Antibody Fv designs against the sulfurtransferase-like selenium metabolism protein YedF

The starting design was an antibody Fv set against a largely helical face of YedF. Its structures, like every change in binding described here, were computed rather than measured.

Target sequence: MIRNVVLLTNTIIGSNDDPELGEKLILSFIYSLCNSPDDDLPSHIILYSKAAKLVTINDQLCTHFLELQHRKVSILVCGTCLDYYDIKKLLFGKVSNMLEIVSILNNSTKVIKP

Starting design: VH: QVQLVQSGAEVKKPGSSVKVSCKASGGSFRNDTISWVRQAPGQGLEWMGWIIPIQGIANYAQKFQGRVIITADESSNTAYMELNSLKSEDTAVYYCAKMVLIIDDDDDDPPAPALEIWGQGTMVTVSS VL: DIVLTQTPLSLPVSLGDQASISCRSSQSLLDSRHLVYYHWYLQKPGQSPKLLIYKASNRASGVPDRFSGSGSGTDFTLKISRVEAEDLGVYFCSQMQLPRRATFGAGTKLELK

Backbone model:
Amino acid sequence: MIRNVVLLTNTIIGSNDDPELGEKLILSFIYSLCNSPDDDLPSHIILYSKAAKLVTINDQLCTHFLELQHRKVSILVCGTCLDYYDIKKLLFGKVSNMLEIVSILNNSTKVIKP
Amino acid sequence: QVQLVQSGAEVKKPGSSVKVSCKASGGSFRNDTISWVRQAPGQGLEWMGWIIPIQGIANYAQKFQGRVIITADESSNTAYMELNSLKSEDTAVYYCAKMVLIIDDDDDDPPAPALEIWGQGTMVTVSS
Amino acid sequence: DIVLTQTPLSLPVSLGDQASISCRSSQSLLDSRHLVYYHWYLQKPGQSPKLLIYKASNRASGVPDRFSGSGSGTDFTLKISRVEAEDLGVYFCSQMQLPRRATFGAGTKLELK
């Protein structure tokens, strides 16, 4: 069931001019999702553009994404983006394509882009 | 490659406090999880709590809630554990340990978190 | 709260023996809402603990083949096929719940008869 969808387009939240703040914000945002009741979780998290690099990050942020995935949040990453960054191994998530991503966005109740 | 180096041994009186430091060398720990584990003489390992330095979020084992304060200083790559209202039963070696996500190249299983990197330990003796 | 019960607490052996250490969790890991991982640590005298087995059955880097782990659900076992002198020490089973907490068993001391 497609409900709320979280769309991430960068490895941080906010301006690239404030990268330390942006790093804190993405970690806090994903951690806060982990603390949400199951009914409040997004059905999907889409990793697009630079956010595709998140699937390679081997730190605490990865553990938060793994928990969400375990709780049945569908984490999808753009295959074109993975090819561009030469990413072959994903620590979490599944490869997707633009047709599927557009379909999910079009059928969502709400798209959250933090 | 990354090493955790802890502050030296301390002798304390009952009712006082101790603050043990844990400095990471060979890399930053700001996005990592740092745990504190103690071991009384001749006893097993007892998890005290953890911190994620960049988030500033600390969680404590229930036994230590209200007596332990775990903090981190990102600029110095150092985590701290402060234990208050010391009793003789708090005599122990105190370890810091870094969580590492272990990736198994041979299968598709997700990475597994484990306490793989340990400090050398800090002996804290509480005596009258 | 999860309790890890290790048996035996003391395991006297001769060099070359097989050894088996059991760990039981008070809660099944298969139905957990949160990700939970089972590990084994070895602490040699005067040293910090070292990761030995992760995810119940995988040897950590540099761990000899004589060590094996098995189990699922609530029951986990560590086996040493041929005990060597460097294997003496205290073995701890551990549960790691997605970097929120770690829980340790009481330990099993592997020592010479």
């Amino acid at each position: 069931m497609i409900r709320n969808v979280v769309l991430l387009t960068n490895t941080i939240i906010g301006s690239n001019d404030d990268p330390e703040l942006g790093e804190k914000l993405i970690l806090s945002f994903i951690y806060s999702l982990c603390n949400s009741p199951d009914d409040d979780l997004p059905s999907h998290i889409i990793l697009y553009s630079k956010a595709a690099k998140l699937v390679t990050i081997n730190d605490q942020l990865c553990t938060h994404f793994l928990e969400l995935q375990h709780r049945k949040v569908s984490i999808l990453v753009c295959g074109t983006c993975l090819d561009y960054y030469d990413i072959k191994k994903l620590l979490f998530g599944k490869v997707s394509n633009m047709l599927e991503i557009v379909s999910i966005l079009n059928n969502s109740t709400k798209v959250i882009k933090p | 490659q990354v090493q955790l180096v802890q502050s030296g041994a301390e002798v304390k009186k009952p009712g006082s406090s101790v603050k043990v430091s844990c400095k990471a060398s060979g890399g930053s720990f700001r996005n990592d999880t740092i745990s504190w584990v103690r071991q009384a003489p001749g006893q097993g390992l007892e998890w005290m709590g953890w911190i994620i330095p960049i988030q500033g979020i600390a969680n404590y084992a229930q036994k230590f809630q209200g007596r332990v304060i775990i903090t981190a200083d990102e600029s110095s790559n150092t985590a701290y554990m402060e234990l208050n209202s010391l009793k003789s039963e708090d005599t122990a070696v105190y370890y810091c340990a870094k969580m590492v996500l272990i990736i198994d190249d041979d299968d598709d299983d997700p990475p597994a978190p484990a306490l793989e990197i340990w400090g050398q330990g800090t002996m804290v003796t509480v005596s009258s | 709260d999860i309790v890890l019960t290790q048996t035996p607490l003391s395991l006297p052996v001769s060099l070359g023996d097989q050894a088996s250490i059991s760990c039981r969790s008070s809660q099944s890991l298969l139905d957990s809402r949160h990700l939970v991982y089972y590990h084994w640590y070895l602490q040699k005298p005067g040293q910090s603990p070292k990761l030995l087995i992760y995810k119940a059955s995988n040897r950590a880097s540099g761990v000899p083949d004589r060590f094996s782990g098995s189990g699922s659900g609530t029951d986990f076992t560590l086996k040493i096929s041929r005990v060597e002198a460097e294997d003496l020490g205290v073995y701890f089973c551990s549960q790691m719940q997605l970097p929120r907490r770690a829980t340790f068993g009481a330990g099993t001391k592997l020592e010479l008869k």

Numbering runs sequentially along each chain. Heavy CDR-H1 met target Glu23, Asp59 and Gln60, while CDR-H2 lay against target Lys24, Leu27 and Tyr31. The long CDR-H3 stretched from target Asn58 to Lys89 and Leu91. The light chain covered target Thr63 to His70 and reached Asp38. Each round modified the incumbent, the best design up to that point.

Round 1. Heavy N31H and A58T with light R33K, versus the incumbent, gave a tie in predicted binding. In CDR-H1, His31 lay against target Glu23 and Asp59 without the hydrogen bonds Asn31 had made to them. Light Lys33 lost arginine's salt bridge to target Asp38, but also its unfavorable closeness to target Arg71, so these effects may have cancelled. Heavy position 58 stayed off the target. The starting design was kept.

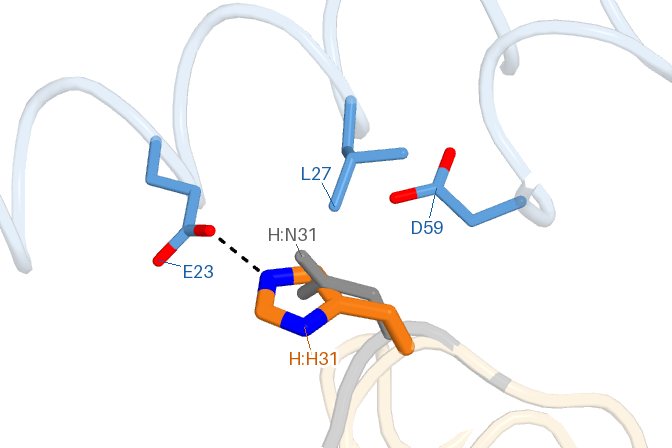
Heavy N31H beside target Glu23, Leu27 and Asp59, with the old side chain gray, the new one orange and target residues blue. Only one of the repeated predictions is pictured each time, with dashes for its possible hydrogen bonds; a bond that most other predictions lack is treated as absent in the text.

Round 2. What heavy P111T with light H34Y and L35S did, in the prediction, was reduce binding sharply. Heavy Pro111 had rested on target Leu66 and Leu91. In CDR-L1, His34 had hydrogen-bonded to target Glu67, and Leu35 had covered target Leu66 and His70. The variant could not be placed reliably, so its contacts were unknown, though putting small polar residues against target leucines plausibly hurt.

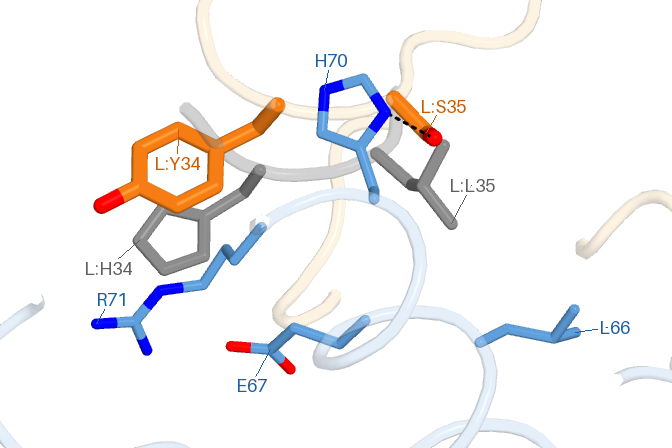
Light L35S and H34Y near target Leu66, Glu67, His70 and Arg71.

Round 3. In predicted binding, heavy N31H, I54L and Q55L made the binder superior to the incumbent. In CDR-H2, Leu55 gave up glutamine's hydrogen bond to the target Leu27 backbone but spread across target Lys24, Leu27, Ser28 and Tyr31. Leu54 stayed on target Lys24 and Leu27, and His31 held target Gln60 through its backbone. Since N31H had also featured in a tie, the leucines were the likelier cause, perhaps by burying a mostly nonpolar patch. All three were carried forward.

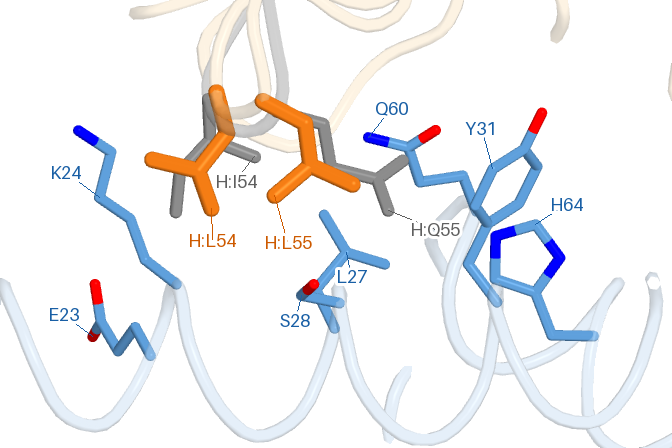
Heavy Q55L and I54L with target Glu23, Lys24, Leu27, Ser28 and Tyr31.

Round 4. Light L30E and R100L appeared, in the model, to improve binding. In CDR-L3, Arg100 had hydrogen-bonded to target Thr63 and His64, whereas Leu100 made no lasting contact. Neither residue at light position 30 did either. Light His34 regained its bond to target Glu67, but the contacts did not clearly explain the gain. Both substitutions joined the incumbent.

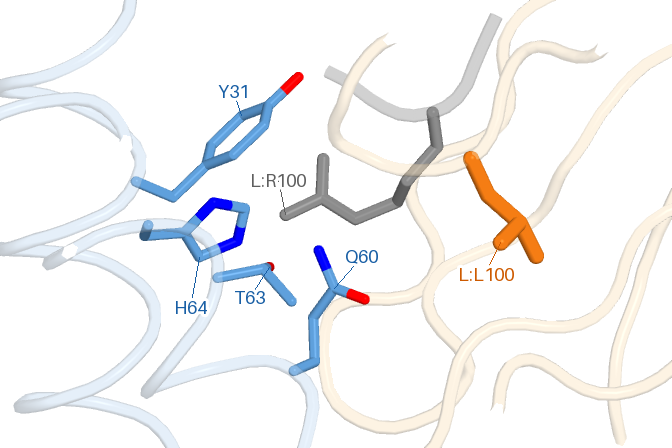
Light R100L near target Tyr31, Gln60, Thr63 and His64.

Round 5. One would expect the variant with heavy I103A and P111T and light R33G to bind far more weakly than the incumbent. In CDR-H3, Ala103 lost isoleucine's packing on target Asn58, Lys89 and Leu91. Thr111 hydrogen-bonded to the target Leu91 backbone but left target Leu66. Light Gly33 only grazed target His70, and light His34 released target Glu67. Lost nonpolar contact and looser loops probably outweighed the new bond.

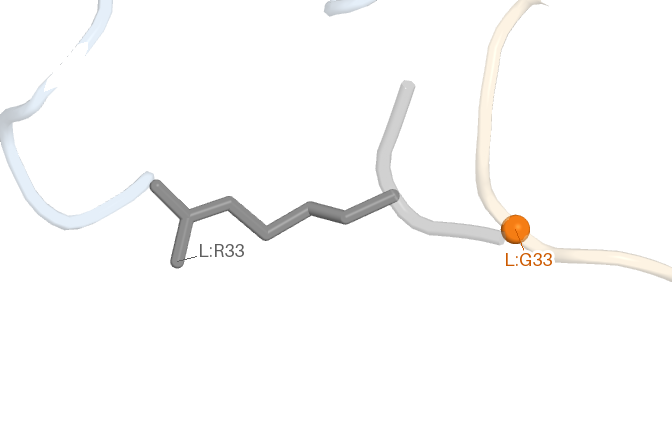
Light R33G, with the old binder laid onto the new pose and no target residue close enough to draw.

Round 6. Relative to the incumbent, heavy A58T and A112T with light L98H made the predicted interaction stronger. Light Leu98 had rested on target Thr63. His98 instead packed against target Cys34 and Glu67 and hydrogen-bonded to target His64, a suitable job for a flat, polar ring. Light Pro99 also settled on target Tyr31. Neither threonine engaged the target, making His98 the likeliest contributor, though it was not tested alone. All three were retained.

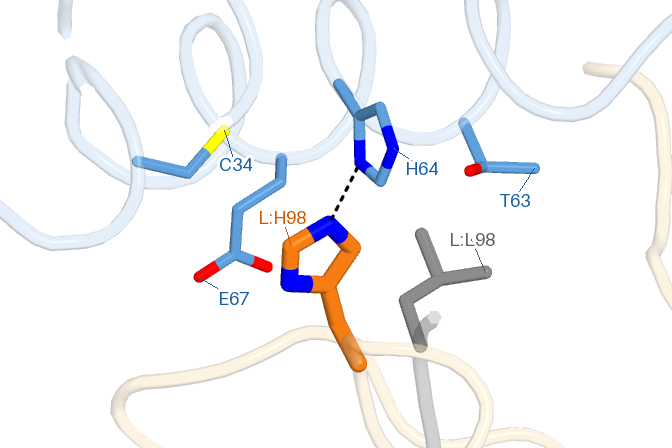
Light L98H among target Cys34, Thr63, His64 and Glu67.

Round 7. Heavy D105V and D107P with light L35Y, versus the incumbent, left the predicted advantage with the incumbent. Heavy Pro107 lost the backbone hydrogen bond that Asp107 had made to target Lys89, and Val105 lost a marginal contact there. Light Tyr35 kept target His70 and a backbone bond to target Glu67, but no longer packed on that glutamate or on target Leu66. The larger ring may have fitted less well than leucine.

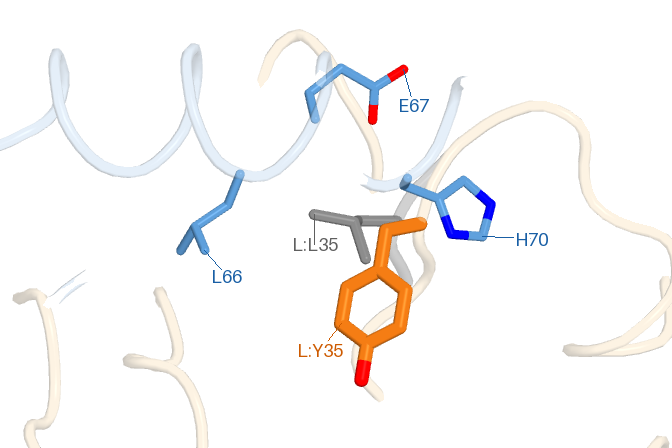
Light L35Y beside target Leu66, Glu67 and His70.

Round 8. What heavy D32S with light L35P and H98L did was reduce modelled binding. Light Pro35 lost target Leu66 and the backbone bond to target Glu67, consistent with proline's lack of an amide hydrogen. Restoring light Leu98 recovered target Thr63 but gave up target Cys34 and the bond to His64. Heavy position 32 only brushed target Gln60 either way, so the light substitutions seemed the likelier cause.

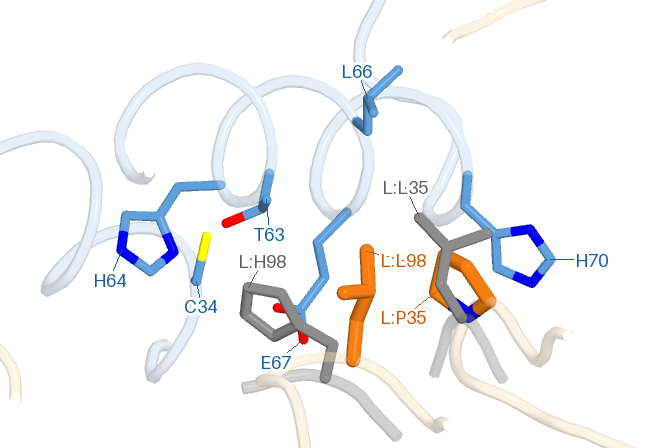
Light L35P and H98L with target Cys34, Thr63, His64, Leu66, Glu67 and His70.

Round 9. For predicted binding, heavy I103Q and P110M with light H34N made the binder inferior to the incumbent. Light Asn34 preserved histidine's hydrogen bond and packing with target Glu67, and heavy Met110 reached target Leu66 better than proline had. Heavy Gln103, however, lost isoleucine's hold on target Asn58 and Leu91. As with alanine earlier, this suggested that the position needed nonpolar bulk.

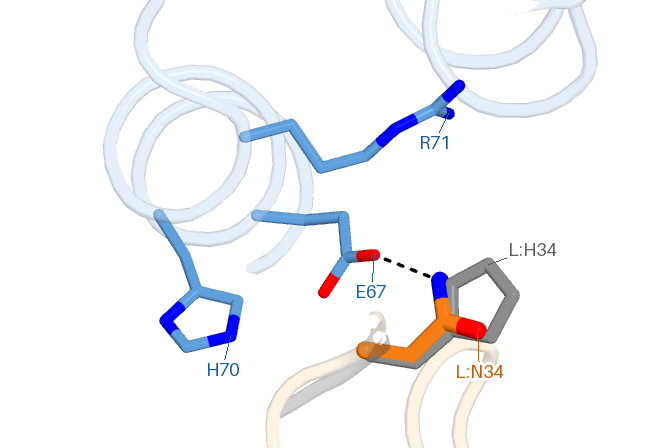
Light H34N near target Glu67, His70 and Arg71.

Round 10. Heavy D32Y and light P99R appeared to impair computed binding severely. Heavy Tyr32 stayed as peripheral to target Gln60 as aspartate had been. Light Arg99 abandoned proline's packing on target Tyr31 and merely grazed target Asn35. Proline may both have suited the aromatic ring and shaped CDR-L3, although contacts also slipped in other loops.

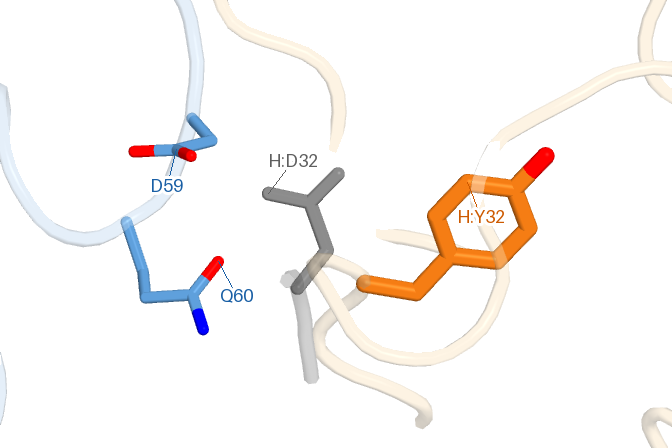
Heavy D32Y beside target Asp59 and Gln60.

Round 11. One would expect the heavy P111L and light Y37M variant to bind much more weakly than the incumbent. Heavy Leu111 kept target Leu91 but lost proline's contact with target Cys62, while heavy Ile103 and Asp107 also lost contacts. Light Met37 lacked even tyrosine's faint contact with target Leu66. Since leucine and threonine at heavy 111 both accompanied large losses, proline's rigidity may have mattered beyond its nonpolar surface.

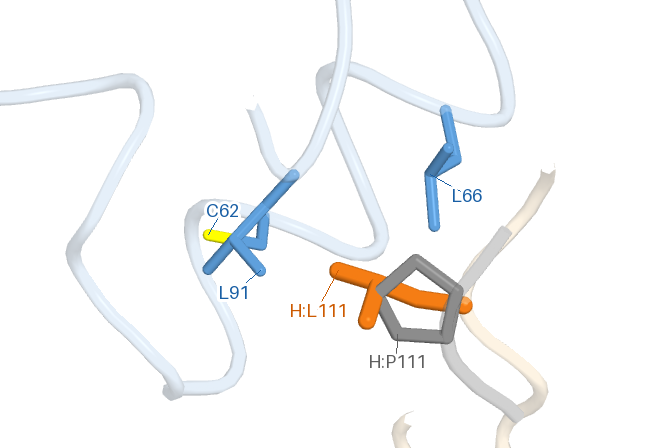
Heavy P111L with target Cys62, Leu66 and Leu91.

Round 12. Relative to the incumbent, heavy D32Q with light R33N and H34Y made the predicted interaction far weaker. Light Asn33 lost arginine's salt bridge to target Asp38 and its backbone bond to target His70. Light Tyr34 lay on target Glu67 without histidine's hydrogen bond, and heavy Gln32 remained marginal. Lysine at light 33 had been tolerated without the bridge, so that loss alone was an unlikely explanation.

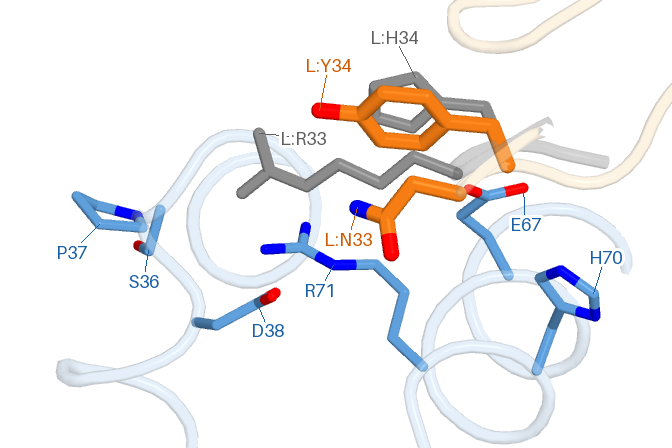
Light R33N and H34Y near target Asp38, Glu67, His70 and Arg71.

Round 13. Heavy L101Y and P113G, versus the incumbent, gave the incumbent a large predicted advantage. Leu101 had packed on target Asn58 and Cys62. Tyr101 left Cys62 and spread over target Asn58, Asp59, Gln60 and Thr63, while heavy Ile52 and Met99 came off that glutamine. Gly113 lost proline's contact with target Thr63. The ring may have displaced its neighbors while glycine loosened CDR-H3.

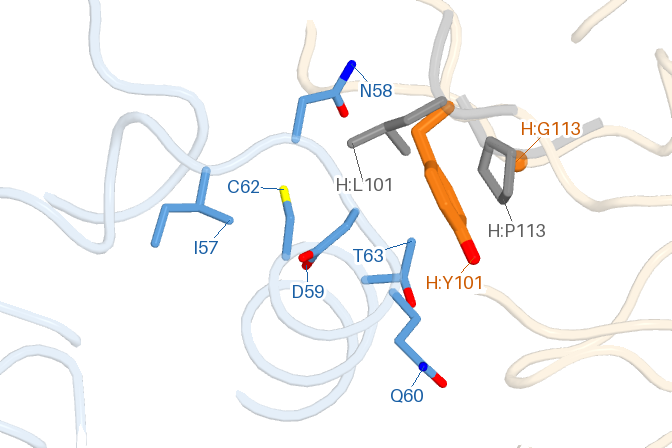
Heavy L101Y and P113G with target Asn58, Asp59, Gln60, Cys62 and Thr63.

Round 14. What heavy T33K and M99L with light L100F did was cut predicted binding steeply. Heavy Leu99 lost methionine's packing on target Gln60, and heavy Lys33, like threonine, made only glancing contact. Light Phe100 added target His64 to the Thr63 contact that leucine had by then formed, but light Pro99 left target Tyr31. Crowding, or a partly buried lysine charge, could have contributed.

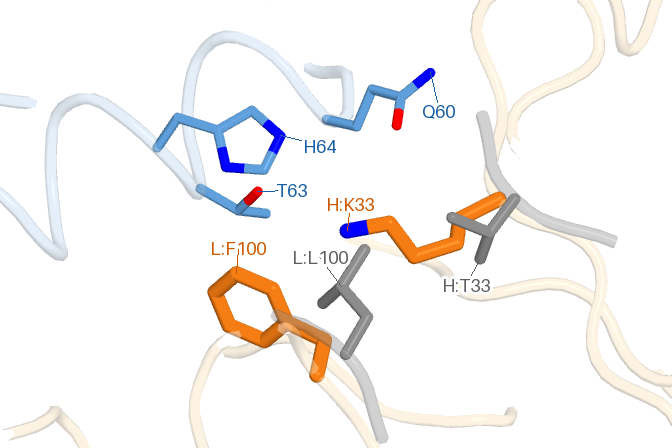
Light L100F and heavy T33K near target Gln60, Thr63 and His64.

Round 15. In modelled binding, heavy D107N with light Y37W and P99A made the binder far inferior to the incumbent. Heavy Asn107 kept the backbone bond to target Lys89, though without a complementary charge. Light Trp37, like tyrosine, scarcely reached the target. Light Ala99 lost target Tyr31, as arginine had, again suggesting a role for proline there.

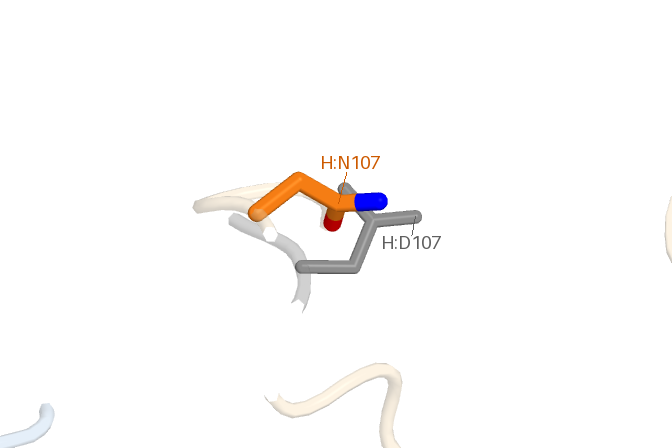
Heavy D107N, with no target residue close enough to draw.

The best design was the one from round 6, predicted to bind far better than the start and modelled with a confident interface. It carried heavy N31H, I54L, Q55L, A58T and A112T, and light L30E, L98H and R100L.

Final design: VH: QVQLVQSGAEVKKPGSSVKVSCKASGGSFRHDTISWVRQAPGQGLEWMGWIIPLLGITNYAQKFQGRVIITADESSNTAYMELNSLKSEDTAVYYCAKMVLIIDDDDDDPPTPALEIWGQGTMVTVSS VL: DIVLTQTPLSLPVSLGDQASISCRSSQSLEDSRHLVYYHWYLQKPGQSPKLLIYKASNRASGVPDRFSGSGSGTDFTLKISRVEAEDLGVYFCSQMQHPLRATFGAGTKLELK

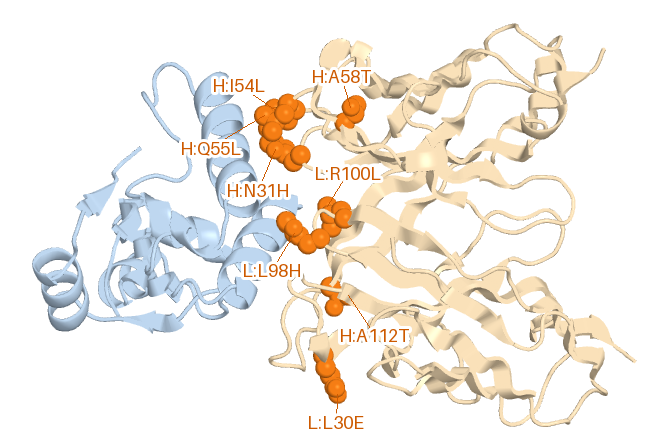
The whole final complex, with the target pale blue, the binder pale orange and side chains that differ from the start as orange spheres.

Substitutions always came in groups, so the preferences at single positions remained inferences. On the heavy chain, the predictions favored leucines at 54 and 55 over target Lys24 and Leu27, Met99 on target Gln60, and aliphatic Leu101 and Ile103 along target Asn58, Cys62 and Leu91. Heavy Arg30 paired with target Glu20 and Glu23 in the final model but was never varied.

On the light chain, they favored His98 beside target His64, Leu35 across target Leu66 and His70, and a hydrogen-bonding residue at 34 facing target Glu67. Position 33 seemed to suit a long, basic side chain.

The predictions argued against replacing heavy Pro111, heavy Pro113 or light Pro99, and against making heavy 103 small or polar. Larger aromatics at heavy 101 or light 34, 35 and 100 also accompanied losses, as did changes to the marginally contacting heavy Asp32 and light Tyr37.